Scientist: The target is a YdhG-like domain-containing protein from Actinomycetota.

Target sequence: MGTIDDYLDRLGPEQRAPLQRVVDVARRIAPDAEEGTSYGMPALRLGGRPLIGITASAQHLSVFPFSPAVVEAVAPDLPGFSLSKGTIRFTAEQPVPDAVVERLVTLRRAELEG

Starting minibinder: NEEVLDPANASFSELSKAAERMVYILESGAPLSPSQRRMAESIIAAGERLMKISKDPDEAELTKMMVRAVKKKKKKLEQ

Here is the predicted structure of the unmutated complex.
């Protein structure tokens, strides 16, 4: 049982499901990624470096690609979402679309490889 | 020197790249060289400035998490 699985198990179903979906999509794109912790948050990691991180708060969910360039690249596909330079915020009512998760993970993996 | 940030002018993107590299180094467990120590100190200083001036609370929080990680891992390594 890994760090992300433990984190998700502590969440209520409303928060768990949309975060689990992000993680599931990310694992399909990067099946060699390992669960861990980066900057104190649960994260998928490639070669000891952070691929994506996730968090839940009372107000929203977040995915962190650990790259302002990746957030900027996918921003046109996320109208109506609350974004920062390093963070994509979302909710169970407005989840990050699978295609956007695929794209952000693909871009972040390319950064780590290149 | 591309490894040492200018705390007065470093961008969030520069901080993010430097913090990732520094945490990777710190996680290796080897003692920091003098240049790596200066790099770590510059990351902390740049991050503390960016936290103060950022107008985006998520950017500020992520910056805080990066600074905390570097401080904590550096302190553990130096013990």
């Amino acid at each position: 049982m890994g760090t992300i699985d433990d984190y998700l198990d502590r969440l209520g179903p409303e928060q768990r499901a949309p975060l689990q979906r992000v993680v599931d999509v990310a694992r399909r794109i990067a099946p060699d990624a390992e669960e861990g912790t980066s900057y104190g948050m649960p994260a998928l990691r490639l070669g000891g470096r952070p691929l994506i991180g996730i968090t839940a708060s009372a107000q929203h969910l977040s995915v962190f690609p650990f790259s302002p360039a990746v957030v900027e690249a996918v921003a046109p596909d996320l109208p109506g979402f609350s974004l920062s330079k390093g963070t994509i915020r979302f909710t169970a009512e407005q989840p990050v679309p699978d295609a956007v998760v695929e794209r952000l993970v693909t871009l972040r993996r390319a950064e780590l490889e290149g | 020197n591309e490894e040492v940030l200018d705390p007065a002018n470093a961008s969030f993107s520069e901080l993010s790249k430097a913090a990732e590299r520094m945490v990777y180094i710190l996680e290796s467990g080897a003692p920091l060289s003098p240049s790596q120590r200066r790099m770590a100190e510059s990351i902390i200083a740049a991050g503390e400035r960016l936290m103060k001036i950022s107008k985006d609370p998520d950017e500020a929080e992520l910056t805080k998490m990066m600074v905390r990680a570097v401080k904590k891992k550096k302190k553990k390594l130096e013990q």

All structures and changes in binding here are computed predictions, not laboratory measurements.

What happens when the binder takes F12L, A19L and E20G together?

Colleague: That mutant is a much poorer predicted binder, with no reliable placement on the target. In the starting design, binder F12 rests on target P68 and K85, and A19 grazes target Y39. Binder E20 makes a backbone hydrogen bond to target Y39, lies against P50 and forms a salt bridge with R108. Glycine removes that charge and may loosen the first helix, but the three swaps share the suspicion. The starting design remains our template, the best design so far.

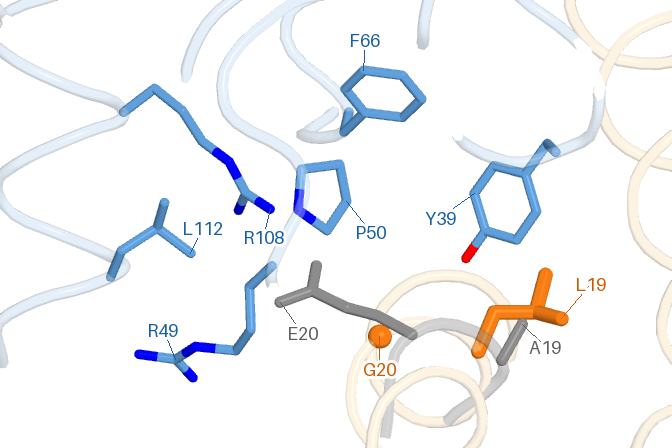
Binder swaps E20G and A19L are laid onto the earlier pose near target Y39, P50 and R108, with old side chains gray, new ones orange and target residues blue. Dashes in these pictures mark polar contacts in a single prediction; some don't hold up in repeat predictions, and the text doesn't count them.

Scientist: How about F12Y with E27V?

Colleague: It is also a far poorer predicted binder, and its pose is uncertain. Valine cannot keep binder E27's salt bridge to target R45, while tyrosine adds a hydroxyl to the ring that meets target P68 and K85. Either could be responsible.

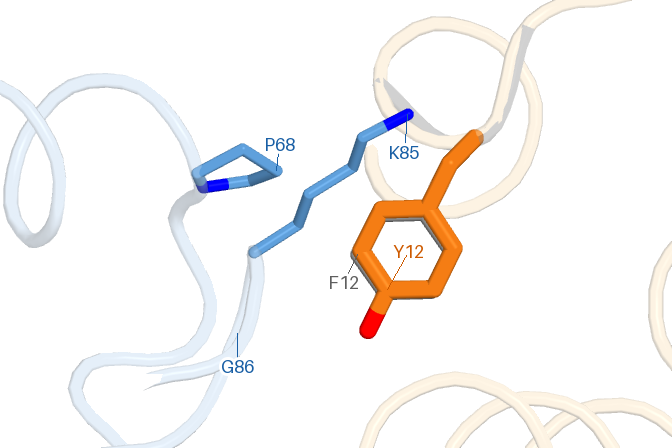
Binder F12Y is overlaid on the earlier pose beside target P68, K85 and G86.

Scientist: And E27I, D56Y and M65Y?

Colleague: Again we get a much poorer predicted binder, without a dependable pose. The charge facing target R45 is gone once more. Bulky rings also replace binder D56, a loop residue skimming target L83 and S84, and M65, which lies against target Y39 and M41 from the third helix. Their effects can't be separated.

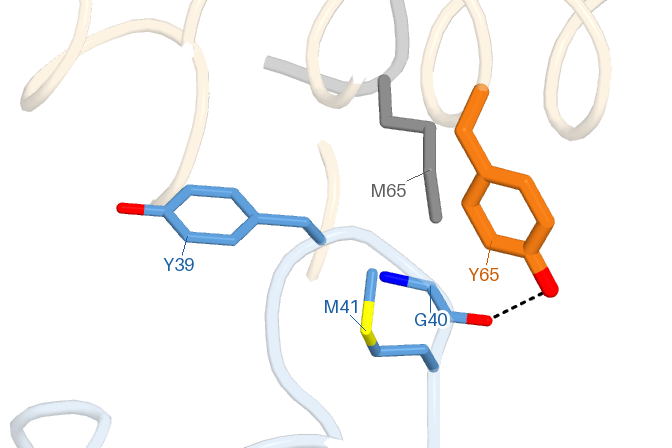
Binder M65Y is shown with target Y39, G40 and M41.

Scientist: What does S16T do alone?

Colleague: It gives a better predicted binder and becomes the template. Serine, in the binder's first helix, only brushes target Y39, F66 and P68, whereas threonine settles against P68. Its extra methyl group probably suits the nonpolar proline ring. The gain comes even though binder L62 loses its contact with target F64.

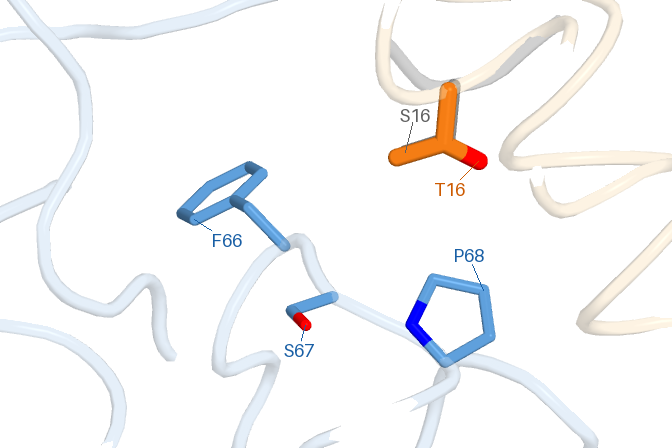
Binder S16T appears beside target F66, S67 and P68.

Scientist: What about A19Y on that template?

Colleague: This mutant is a far poorer predicted binder. The alanine, also in the first helix, only just reaches target Y39, and with tyrosine there is no trustworthy pose. I infer that there is little room here, so a light contact need not mean an empty pocket.

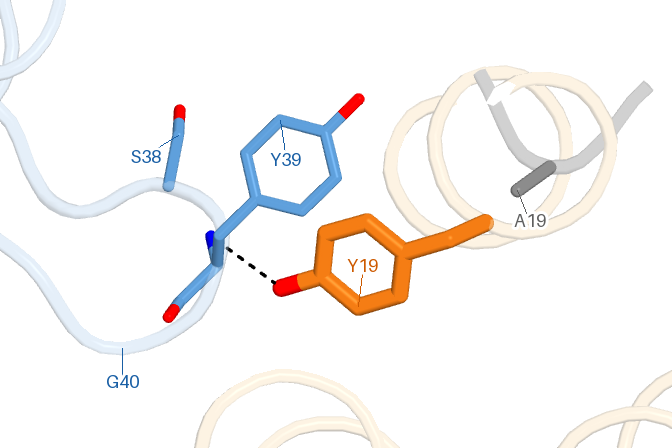
Binder A19Y is drawn with target S38, Y39 and G40.

Scientist: And K52R?

Colleague: It is about as good a predicted binder as the template, which stays. Neither side chain holds a contact with the target from this spot in the second helix, and the positive charge is conserved.

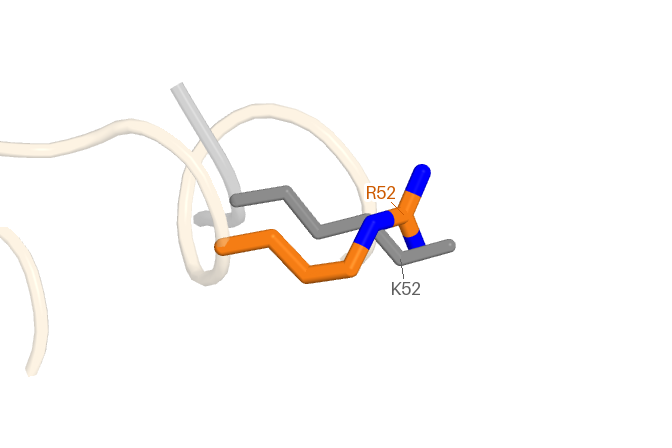
Binder K52R is shown with no target residue near enough to draw.

Scientist: What comes of F12W?

Colleague: Predicted binding is essentially unchanged, so F12 stays. Tryptophan keeps the contacts with target P68 and K85 and adds G86, but binder S13 and T16 stop resting on target P68. The larger ring seems to trade its neighbours' packing for its own.

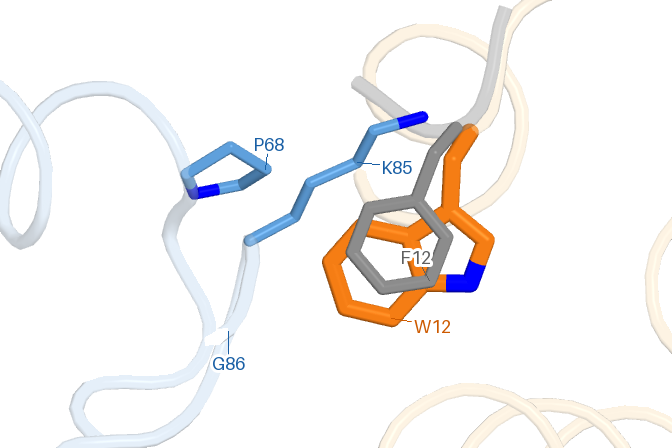
Binder F12W sits by target P68, K85 and G86.

Scientist: How does M65R fare?

Colleague: The mutant is a better predicted binder and takes over as the template. Methionine lies against target Y39 and M41. Arginine still leans on Y39 and also hydrogen bonds to the target backbone at Y39 and G40. Its long stem and polar tip probably suit a loop with available carbonyl oxygens. Elsewhere, binder D56 gains packing with target S84 and binder L62 with target F66, while binder D58 loses packing with target R89.

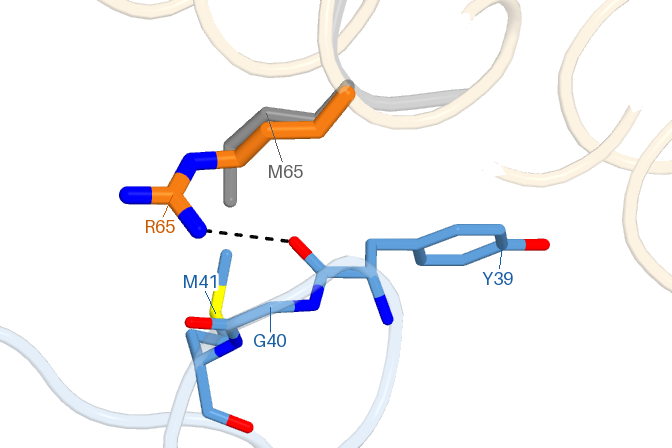
Binder M65R is pictured with target Y39, G40 and M41.

Scientist: What about T16W together with M66L?

Colleague: That makes a much poorer predicted binder. Where threonine meets target P68, tryptophan covers Y39, F66 and P68 and hydrogen bonds to the F66 backbone. However, binder E20 loses its bond to target Y39 and its packing against P50, and binder L66 hardly reaches target Y39, which methionine presses against. Binder L62 also shifts from target F66 to F64 and G86. The new contacts may come at the expense of more useful ones, though neither swap is isolated.

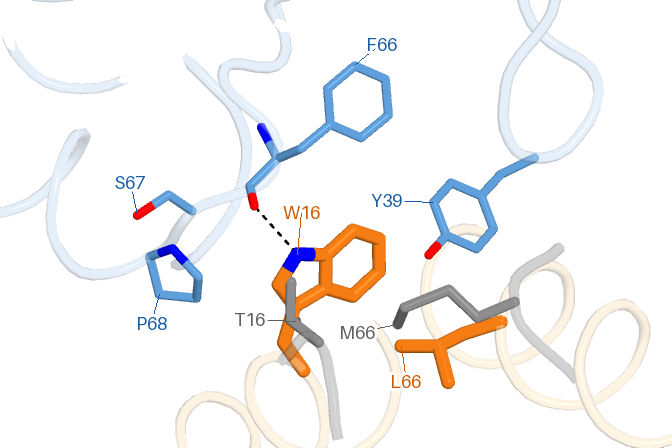
Binder T16W and M66L are shown among target Y39, F66, S67 and P68.

Scientist: And R65L?

Colleague: It is a poorer predicted binder, so arginine stays. Leucine only grazes target Y39 and M41, and its side chain cannot hydrogen bond to the loop's backbone. Binder L62 also loses target F66. This supports the idea that reach and a polar tip matter here.

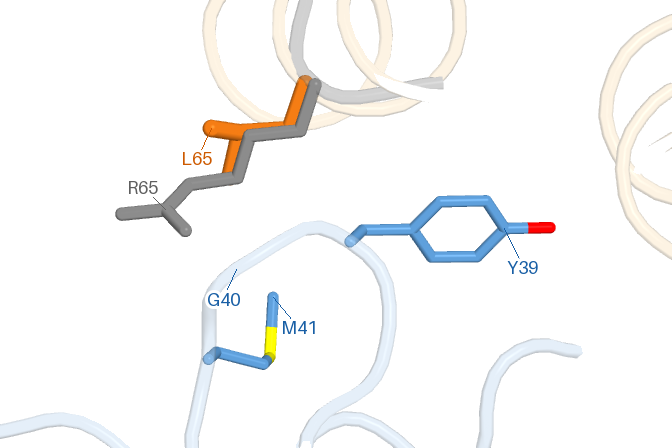
Binder R65L appears with target Y39, G40 and M41.

Scientist: What do N1G and D58A do?

Colleague: They yield a better predicted binder, and both enter the template. Binder position 1 has no lasting target contact either way. D58, in the binder's third helix, hydrogen bonds to target H60, rests on T87 and pairs with R89, while alanine merely skims target S84, T87 and R89. Binder D56 now hydrogen bonds to target S84, giving up its packing there and a salt bridge to R89, and binder L62 moves from target F66 to G86. Perhaps the smaller side chain lets the nearby loop settle, but the contacts don't clearly explain the gain, and neither swap can take sole credit.

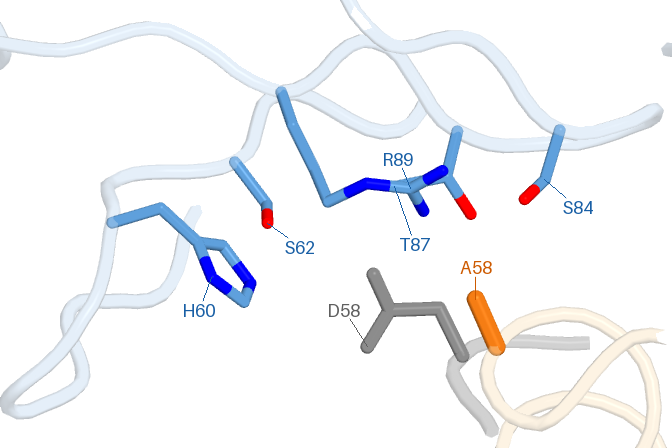
Binder D58A is drawn near target H60, S84, T87 and R89.

Scientist: Suppose we combine S13K, A19M and R65W?

Colleague: The result is a far poorer predicted binder that can't be placed with confidence. Binder S13 and A19, which lightly touch target P68 and Y39 respectively, both grow, and binder position 65 loses the arginine that bonds to target Y39 and G40. Crowding, lost hydrogen bonds or both could account for it.

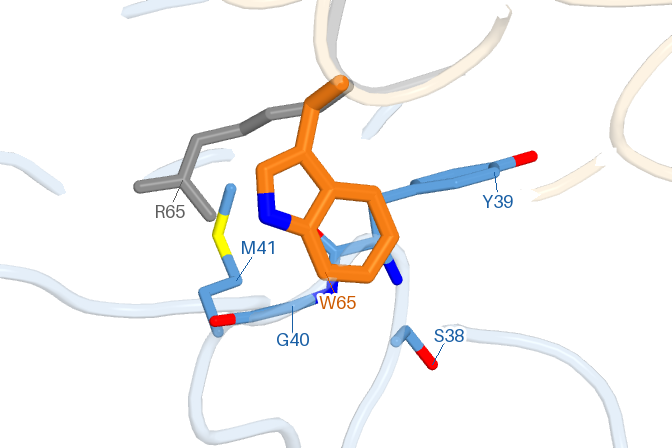
Binder R65W is laid onto the earlier pose by target S38, Y39, G40 and M41.

Scientist: What happens with D56G?

Colleague: That single swap makes a much poorer predicted binder. The aspartate's hydrogen bond to target S84 disappears, and glycine makes no steady contact in its place. The bond may anchor the binder's loop, and glycine may also leave that loop too flexible.

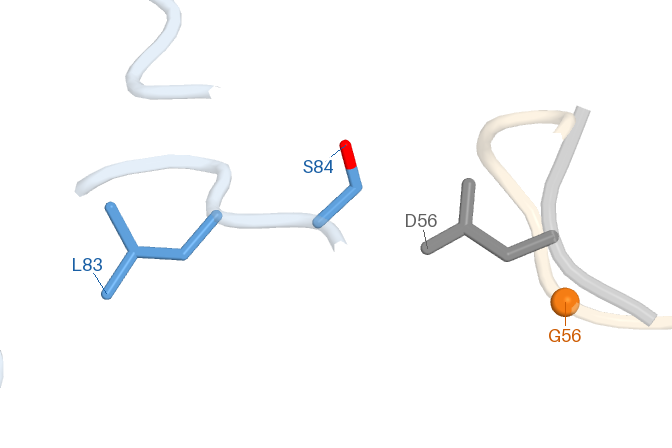
Binder D56G is shown next to target L83 and S84.

Scientist: How about E2P, K64R and A69T?

Colleague: This mutant is a better predicted binder, and all three swaps carry forward. Binder positions 2 and 64 have no consistent target contact before or after. At binder position 69, in the third helix, threonine lies against target Y39 just as alanine does. It might fit the ring more snugly, but the contacts don't reveal which swap helps.

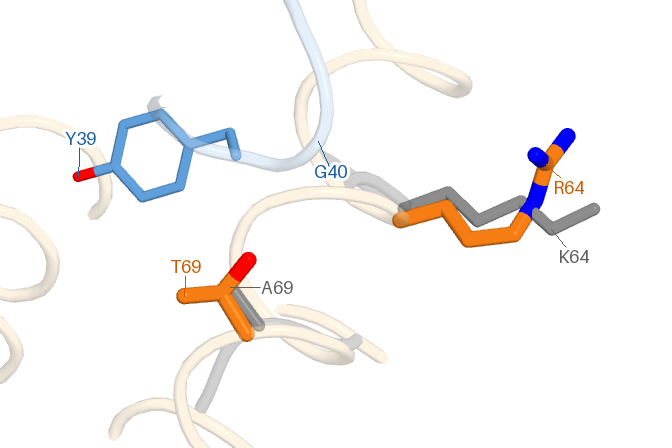
Binder A69T and K64R are pictured with target Y39 and G40.

Scientist: And Y24F, S42N and E59V?

Colleague: It is a comparable predicted binder, so the template stands. Phenylalanine at binder position 24 rests on target R49 as tyrosine does, suggesting that the hydroxyl is dispensable. Binder position 42 still has no steady target contact, and 59 only brushes target K85 with either side chain.

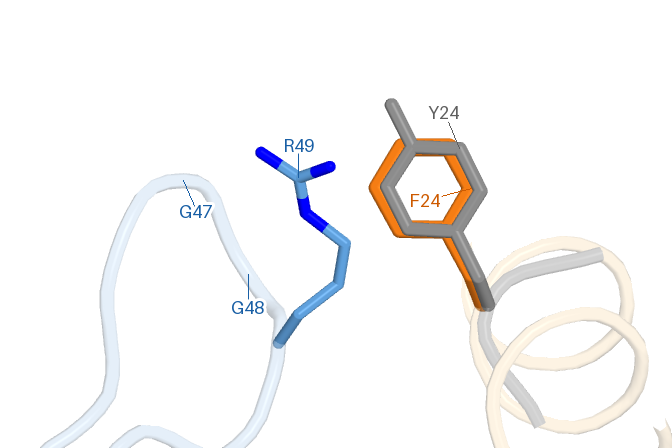
Binder Y24F appears beside target G47, G48 and R49.

Scientist: What does R65V give?

Colleague: A far poorer predicted binder, with no reliable pose. Valine cannot make arginine's hydrogen bonds to target Y39 and G40, and is probably too short to match its packing against Y39 and M41. Branching so near the backbone also tends to suit helices poorly.

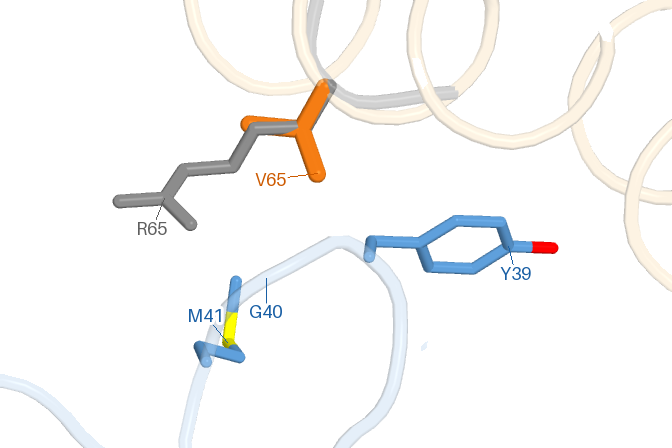
Binder R65V is overlaid on the earlier pose near target Y39, G40 and M41.

Scientist: Which design comes out best overall?

Colleague: The one carrying N1G, E2P, S16T, D58A, K64R, M65R and A69T. It is a far better predicted binder than the start, and its interface is modelled with confidence.

Its sequence is: GPEVLDPANASFSELTKAAERMVYILESGAPLSPSQRRMAESIIAAGERLMKISKDPAEAELTRRMVRTVKKKKKKLEQ

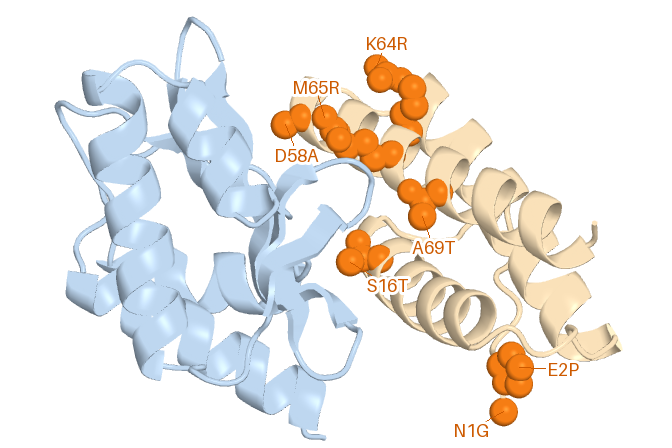
The whole final complex shows the target in pale blue and the binder in pale orange, with side chains that differ from the start as orange spheres.

Scientist: So what does this target want from a binder?

Colleague: The predictions favor surrounding target Y39. Arginine at binder position 65 bonds to that loop's backbone and does better than methionine, leucine or valine, while binder M66 and T69 pack against the tyrosine. At target P68, they favor threonine over serine at binder position 16, alongside S13 and a phenylalanine or tryptophan at 12. They also favor keeping binder D56 for its hydrogen bond to target S84.

The best design retains binder E20 and E27 opposite target R108 and R45, an aromatic ring at binder position 24 against target R49, and binder L62 on target F64 and G86, though no single swap tests these. Not every salt bridge appears necessary, since it does well with alanine at binder position 58.

On the binder, the predictions argue against glycine at 56, short nonpolar side chains at 65 and bulk at 19. Tryptophan at 16 and removal of the acids at 20 or 27 are also suspect, although that evidence comes only from combined swaps.